Side-chain replacements in a minibinder against an Empedobacter hydrolase

The target was an alpha/beta hydrolase family protein from an unclassified Empedobacter, possibly a single domain of it.

Target sequence: SILTQAEFYTYTVFGTVSQILKKQLNLLPEQLKTESYAIIDSLKNGNTVNNINPNLSSLFRKSVQPYLISWIKYNPVNEINKLTIPFLVIQGDMDIQVDTENAKNLSPKSAVIIKGMNHVLKNVTSKDDLSSYNNPELPINIELVEVISNFILKN

Starting binder sequence: SLEPEMKRLLAQNLQALINFGRNLTKENRAEFDRILDELHSVQKKLGVKYADPFKKMMEGMANMAEKLGPAAKLFF

This is the structural model for those sequences.
């Protein structure tokens, strides 16, 4: 649902936090990947890490760590099953950070997969096209707006 | 009747809200809040049942996005 998208955005970025991190870590040089896994182990135990390699700051800076500690322990499938309000899971098929399988695991019967939409909700024709990630002037996918609007009006 | 126009306003405000939310900064948070208030008003006039929970949800997302900064795009 829109509510599910909002309340669980951080872990439903259409997958678990660990799945999202795994995809990001696969893009890193091996040394940074190893450092990242050590950080993740500490966070899983509830412990913050002070000495973050500057090249990992975007993922693990101190201000984000409390959110990561909290989010790592959630199972999105279990959490969505606890909802008592309408929800709708929506995911683009051009998202390189989250597989569409994650959306289907969350909502097997009613997940909406939007063709041509990437992780930042923009239209692309190729997963290799990352030009939209920092371009706020590009419009968001219009089908997304229509799907959410219709969901709001029905509920 | 106003209903078709109100549905158009719903979609327009939702589009703007999502776009601002994807690029939220401390500088543009006030505009996000204004659009959210307008969207909420439109929802109320249309009789949307979950208008209040939707507004609270969007406020929570905006708060989290401000705290996460650039990292928000990794998760939202």
């Amino acid at each position: 649902s829109i509510l599910t998208q909002a309340e669980f955005y951080t872990y439903t970025v259409f997958g678990t936090v660990s799945q999202i991190l795994k995809k990001q870590l696969n893009l890193l040089p091996e040394q940074l990947k190893t450092e990242s896994y050590a950080i993740i182990d500490s966070l899983k135990n509830g412990n913050t890490v002070n000495n973050i390699n500057p090249n990992l700051s975007s993922l693990f800076r101190k201000s984000v760590q409390p959110y990561l500690i909290s989010w790592i322990k959630y199972n999105p499938v279990n959490e969505i099953n606890k909802l008592t309000i309408p929800f709708l899971v929506i995911q683009g098929d051009m998202d390189i950070q989250v597989d569409t399988e994650n959306a289907k695991n969350l909502s097997p019967k009613s997940a909406v997969i939007i063709k041509g939409m990437n992780h930042v909700l923009k239209n692309v024709t190729s997963k290799d096209d990352l030009s939209s990630y920092n371009n706020p002037e590009l419009p968001i996918n219009i089908e997304l707006v229509e799907v959410i609007s219709n969901f709001i009006l029905k509920n | 009747s106003l209903e078709p126009e109100m549905k158009r306003l719903l979609a327009q405000n939702l589009q703007a809200l999502i776009n601002f939310g994807r690029n939220l900064t401390k500088e543009n948070r006030a505009e996000f809040d204004r659009i959210l208030d307008e969207l909420h008003s439109v929802q109320k006039k249309l009789g949307v049942k979950y208008a209040d929970p939707f507004k609270k949800m969007m406020e929570g997302m905006a708060n989290m996005a401000e705290k996460l900064g650039p990292a928000a795009k990794l998760f939202f």

All structures and binding outcomes described here were predicted by computation, and none was measured in an assay.

Round 1. M57F left predicted binding steady against the starting design, which served as the first reference. In the binder's third helix, M57 had rested on target I2, L3 and A6. The phenylalanine lay against target F8 and Y9 instead, while binder M61 lost touch with target A6. One set of nonpolar contacts seemed to have been traded for another of similar value, and the replacement was not kept.

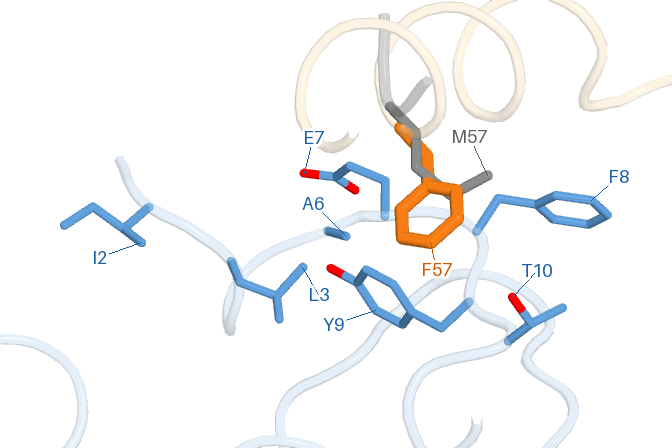
M57F near target I2, A6, F8 and Y9, with the old side chain in gray, the new one in orange and target residues in blue. Each close-up shows one of several predicted models, with close polar atoms joined by dashes; the discussion ignores those that don't recur across predictions.

Round 2. Under E38K, the modelled affinity moved sharply upward. Neither side chain at this second-helix position made lasting contact with the target, but the binder settled differently. Its E3 and M6 reached target L153, and M6 also met S149, while its K7 and L10 left L153 and its L14 left target I148. The charge reversal may have acted through the binder's own fold or through longer-range electrostatics, although the contacts did not establish a cause. This variant became the reference.

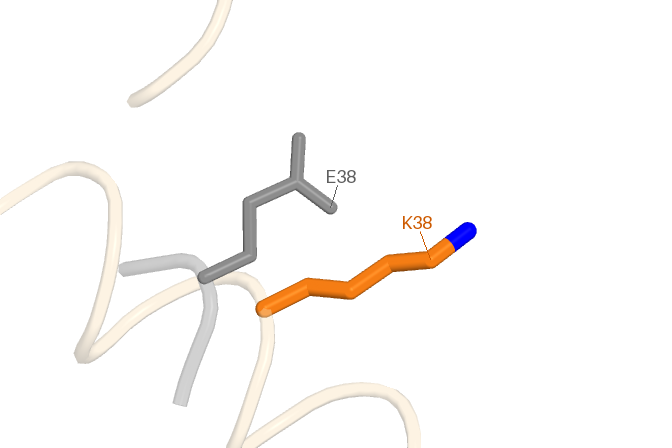
E38K, with no target residue close enough to be drawn.

Round 3. When M61A was tried, predicted binding dropped steeply. In the reference, this third-helix methionine reached target F14, whereas the alanine lay against target Y9. The binder shifted, and its E3 and M6 lost their new contacts. The long side chain may have helped to hold this particular arrangement in place, and it was retained.

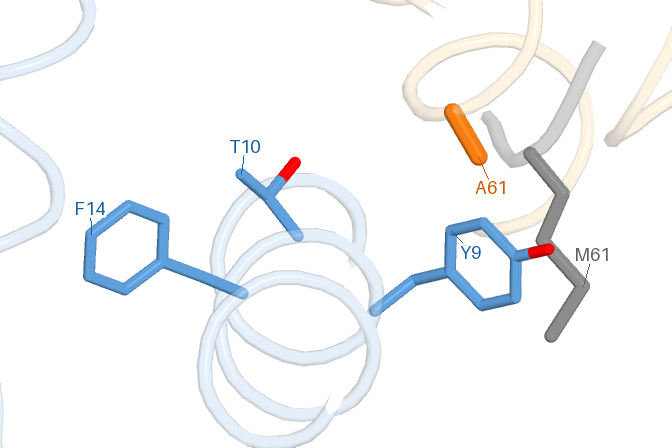
M61A beside target Y9, T10 and F14.

Round 4. For A11E, the computed affinity was essentially flat. The first-helix alanine had only grazed target I140 and V145, whereas the glutamate lay against both and formed a hydrogen bond to the I140 backbone. The cost of drawing a charged group out of water may have offset these added contacts. The reference was unchanged.

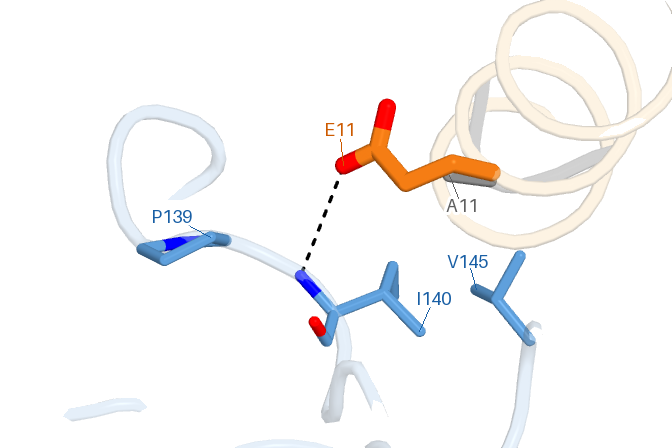
A11E beside target P139, I140 and V145.

Round 5. Once K67D was applied, predicted binding went down. The lysine, late in the third helix, had rested on target Y67. The aspartate kept that contact, added a hydrogen bond to the tyrosine, and made backbone hydrogen bonds with target R61 and S63. However, the binder moved and its first helix reverted to earlier contacts, with K7 and L10 on target L153 and L14 on target I148, at the expense of those made by E3 and M6. The local gains apparently did not repay this rearrangement, so the lysine stayed.

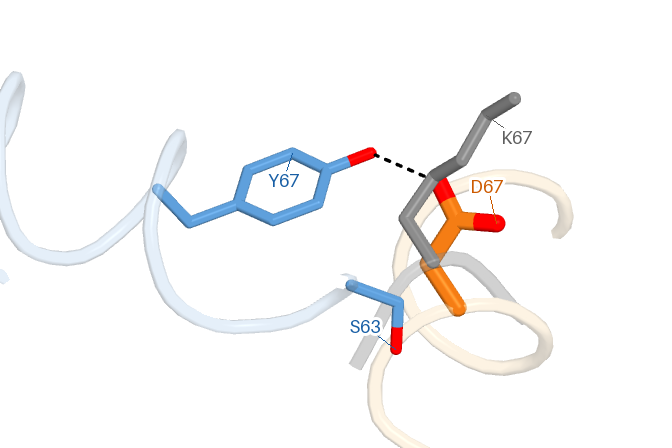
K67D beside target S63 and Y67.

Round 6. With Q15R+F54M+M61R in place, the binder was predicted to fall far short of the reference, and no reliable bound arrangement emerged. In the first helix, Q15 had formed a hydrogen bond to target K122 and rested on P136 and I140. Binder F54 and M61 had covered target I152 and F14, respectively. Arginines beside a lysine and a nonpolar ring were plausible liabilities, but no single replacement could be blamed. All three were discarded.

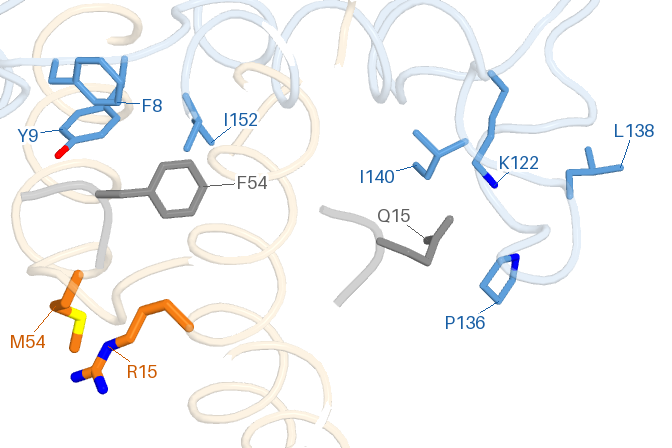
Q15R and F54M laid onto the earlier design's pose, near target K122, P136, I140 and I152.

Round 7. K49Y+F54M+M64E made predicted binding deteriorate severely, again leaving the binder without a dependable placement. Its loop residue K49 had only brushed target N155, while in the third helix F54 had met target I152 and M64 had met target W71. A carboxylate would be a poor substitute for methionine against a tryptophan ring, although its effect was not isolated. The reference stood.

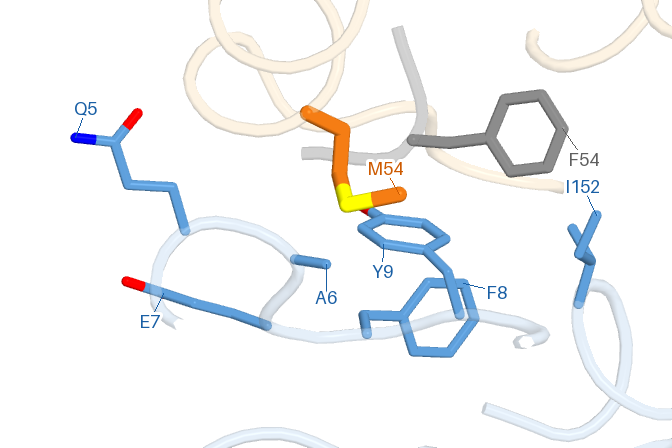
F54M laid onto the earlier design's pose, near target F8, Y9 and I152.

Round 8. Under F54W, the modelled affinity moved far downward. Tryptophan still touched target I152, as phenylalanine had, but the binder was displaced. Its E3 and M6 lost their contacts, L10 moved onto target S149 and L153, and L14 returned to target I148. The larger ring probably could not fit without disturbing the rest of the interface, and it was rejected.

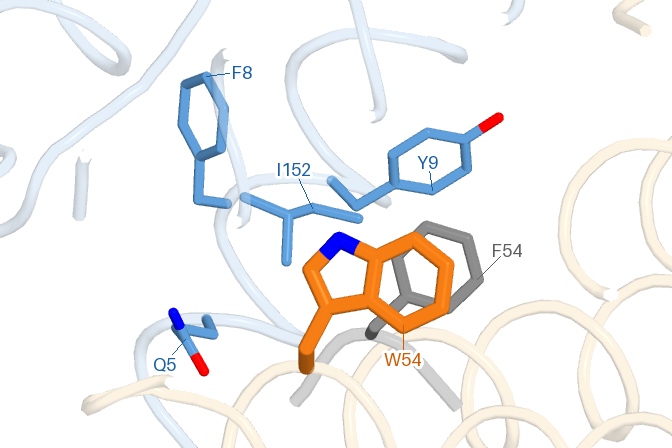
F54W among target Q5, F8, Y9 and I152.

Round 9. When M6H+L10V+M61I was tried, predicted binding fell heavily. In the first helix, histidine lost the contacts of M6 with target S149 and L153, and valine touched S149 in place of V145 and I148, the target partners of L10. Isoleucine at binder position 61 found no steady partner. The binder shifted, and its K7 left target V145 and E146 for L153. Less flexible or shorter side chains may have lacked the necessary reach, but their separate effects were unresolved, and none was kept.

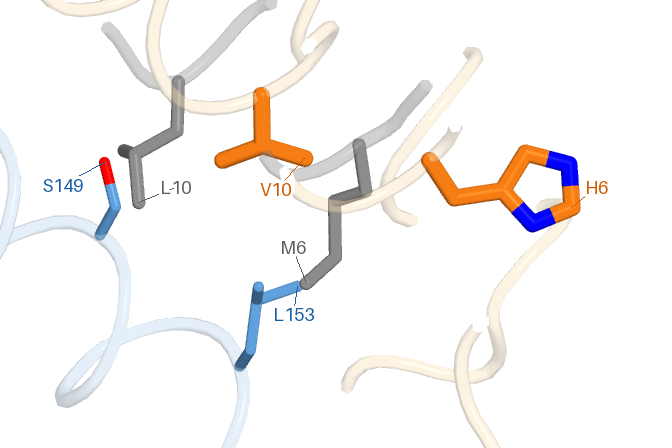
L10V and M6H near target S149 and L153, with the old binder laid onto the new pose.

Round 10. For E3D, the computed affinity was far lower. Near the start of the first helix, glutamate had lain against target L153, whereas aspartate made no lasting contact. As the binder moved, its R22 gained target V120, but M6 lost target S149 and L153, and K7 also lost S149. Because the charge was unchanged, the missing methylene or the weaker helix preference of aspartate offered a likelier explanation. Glutamate was retained.

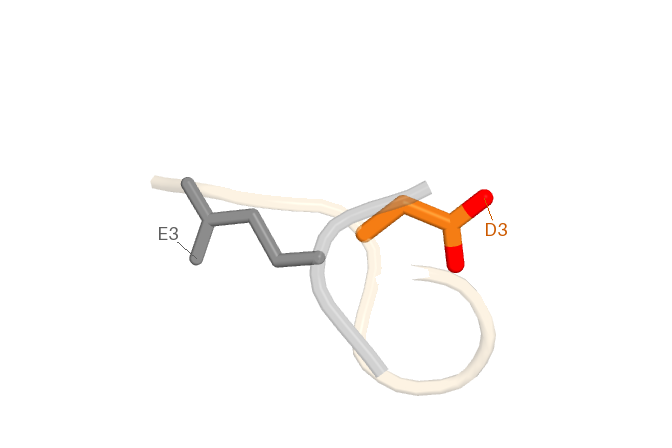
E3D, with the old binder laid onto the new pose and no target residue close enough to be drawn.

Round 11. Once Q15L was applied, predicted binding went down drastically, and the binder could not be placed with confidence. Leucine might have matched the nonpolar contacts of glutamine with target P136 and I140, but it could not reproduce the hydrogen bond to target K122. Together with round 6, this suggested a need for a hydrogen-bond acceptor at this position. The reference kept Q15.

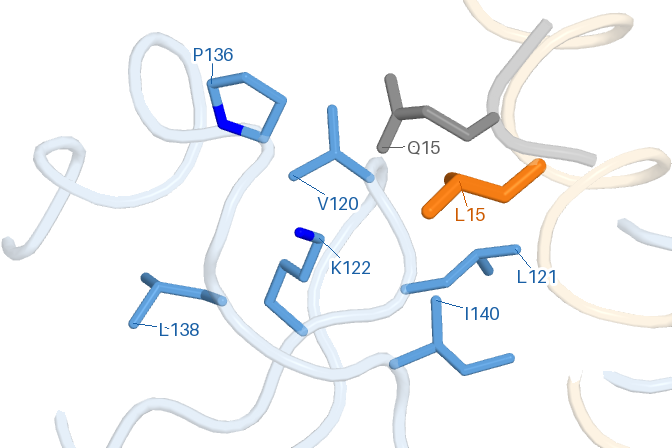
Q15L beside target K122, P136 and I140.

Round 12. With E3G+P53L+F54M in place, the binder appeared in the model to bind far more weakly than the reference. Its E3 had touched target L153, P53 had skimmed target Y9 and I85, and F54 had covered target I152, but none of the new residues held a steady contact. Binder L2 took over target S149 and L153 from M6, and binder R22 lost its hydrogen bond to the backbone of target Y133. These scattered losses could not be assigned to one replacement, and the set was dropped.

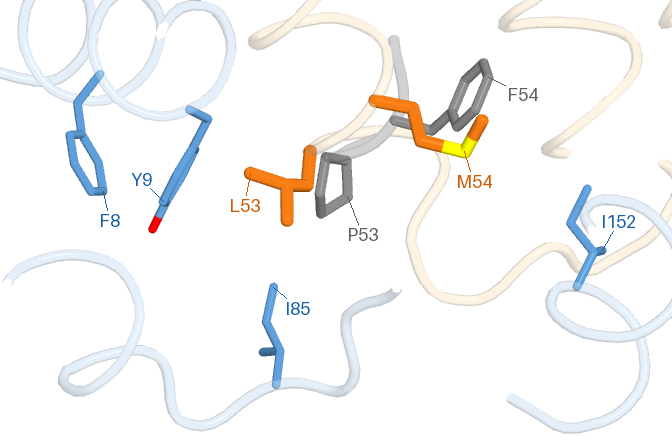
P53L and F54M near target F8, Y9, I85 and I152.

Round 13. F54L held predicted binding about level with the reference. Leucine preserved the contact with target I152, which suggested that an aromatic ring was dispensable here. Set beside the tryptophan result, this pointed to a site suited to a nonpolar side chain of moderate size. With no clear gain, phenylalanine remained.

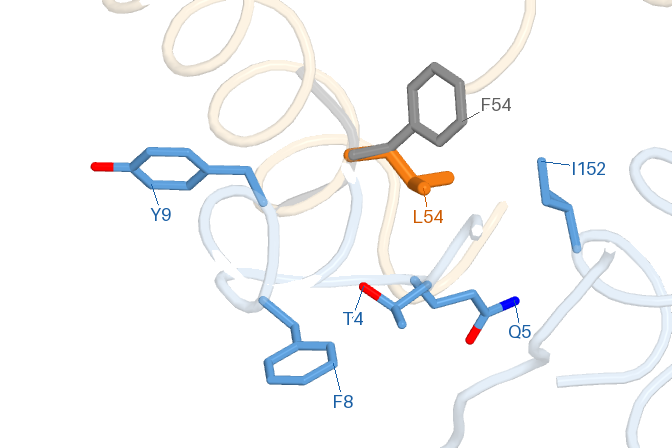
F54L among target Q5, F8, Y9 and I152.

Round 14. Under N19D+L24P+P53A, the modelled affinity moved upward. Binder position 19, in the first helix, grazed target P136 both before and after, and loop position 24 had no steady partner in either form. At position 53, alanine brushed target Q5 and I85 where proline had brushed Y9 and I85. Farther along the binder, K67 gained target W71 and A71 gained target L59, while P70 left target R61. Proline can stiffen a loop and alanine favors a helix, so the benefit may have come through the binder's shape, though no replacement could be credited alone. All three were carried into the new reference.

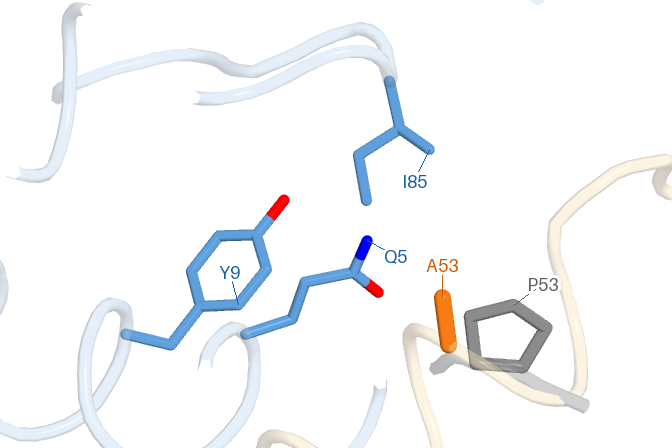
P53A near target Q5, Y9 and I85.

Round 15. When K56F was tried, predicted binding dropped. The third-helix lysine had lain against target I2, whereas phenylalanine met the polar target Q5. A flexible chain with a water-compatible tip may have suited this position better than a rigid ring. The lysine was kept.

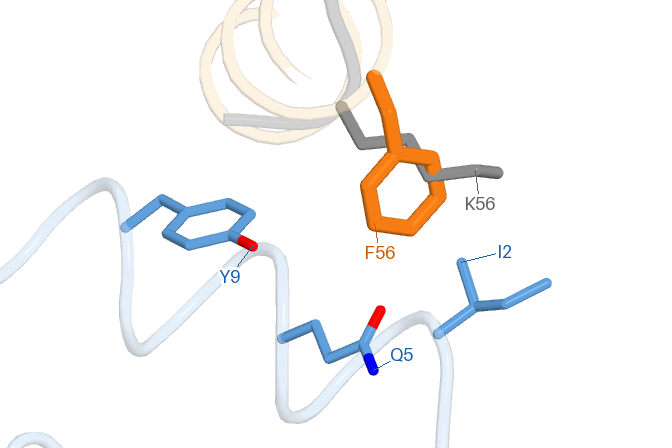
K56F near target I2, Q5 and Y9.

Round 16. For H40D+M61A+E66D, the computed affinity was about unchanged. Binder positions 40 and 66, in the second and third helices, had no lasting target contact before or after. M61 now rested on target T10 and V13, and alanine kept only a slight touch with T10. The contrast with round 3 suggested that the need for methionine depended on context, because either the newer reference or the accompanying replacements could have compensated. The set was not adopted.

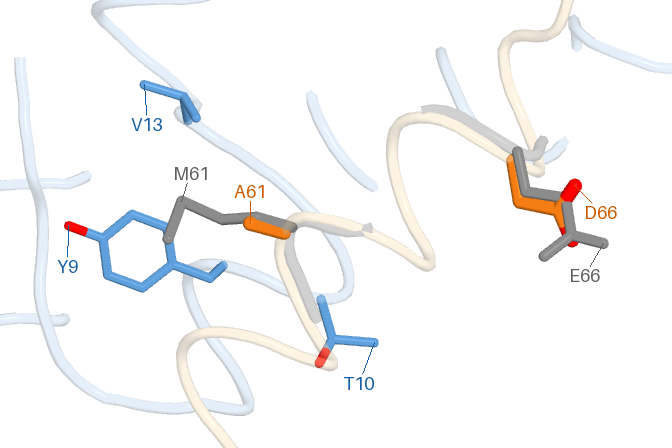
M61A and E66D, with target Y9, T10 and V13.

Round 17. Once L14Q was applied, predicted binding went down sharply, and no trustworthy complex was obtained. The first-helix leucine had sat against target L121 and I140. A polar amide would probably lose its bonds to water there without finding new partners, and the replacement was discarded.

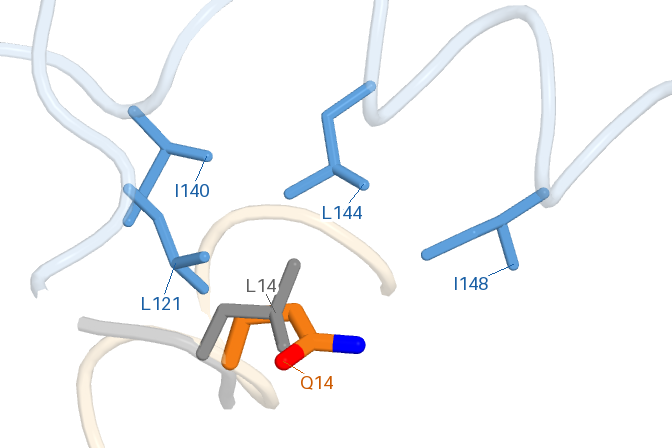
L14Q among target L121, I140, L144 and I148.

The best design was that of round 14, carrying N19D+L24P+E38K+P53A. Its interface was modelled with confidence, and it was predicted to bind far better than the starting design.

Final binder sequence: SLEPEMKRLLAQNLQALIDFGRNPTKENRAEFDRILDKLHSVQKKLGVKYADAFKKMMEGMANMAEKLGPAAKLFF

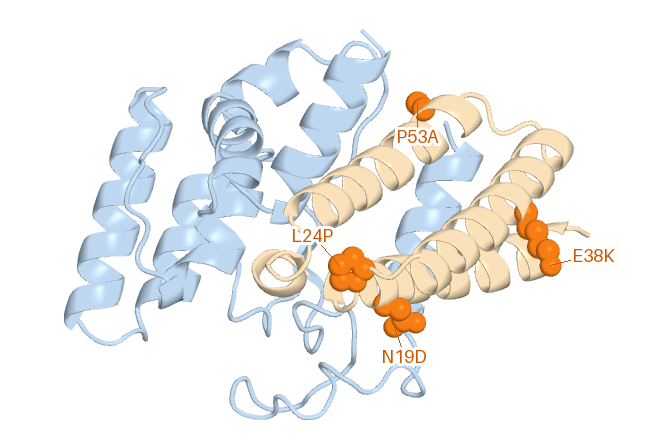
The whole final complex, with the target in pale blue, the binder in pale orange and the side chains that differ from the start as orange spheres.

The predictions favored a largely nonpolar interface with a few well-placed polar groups. In the binder's first helix, the clearest preferences were for a nonpolar L14 against target L121 and I140, an accepting amide at Q15 for target K122, and glutamate over aspartate at position 3 beside target L153. Binder M6 and L10 covered the target helix from V145 to L153, although they were changed only in combination.

In the third helix, the predictions favored phenylalanine or leucine at position 54 against target I152, and lysine over the alternatives tried at 56 and 67. Methionine was the safer choice at 61, and M64 supplied nonpolar contact with target T10, F14 and W71. Other features of the modelled interface went untested, including the salt bridge from binder K7 to target E146 and the contacts of binder F75 with target F14, V17, I20 and L21.

The changes to avoid, on these predictions, were added polarity at binder position 14, loss of the acceptor at 15, excess bulk at 54 and new hydrogen bonds gained at the cost of the overall fit. Both predicted improvements came from positions with little or no target contact, so the results favored preserving the main contacts while varying the residues that surround and support them.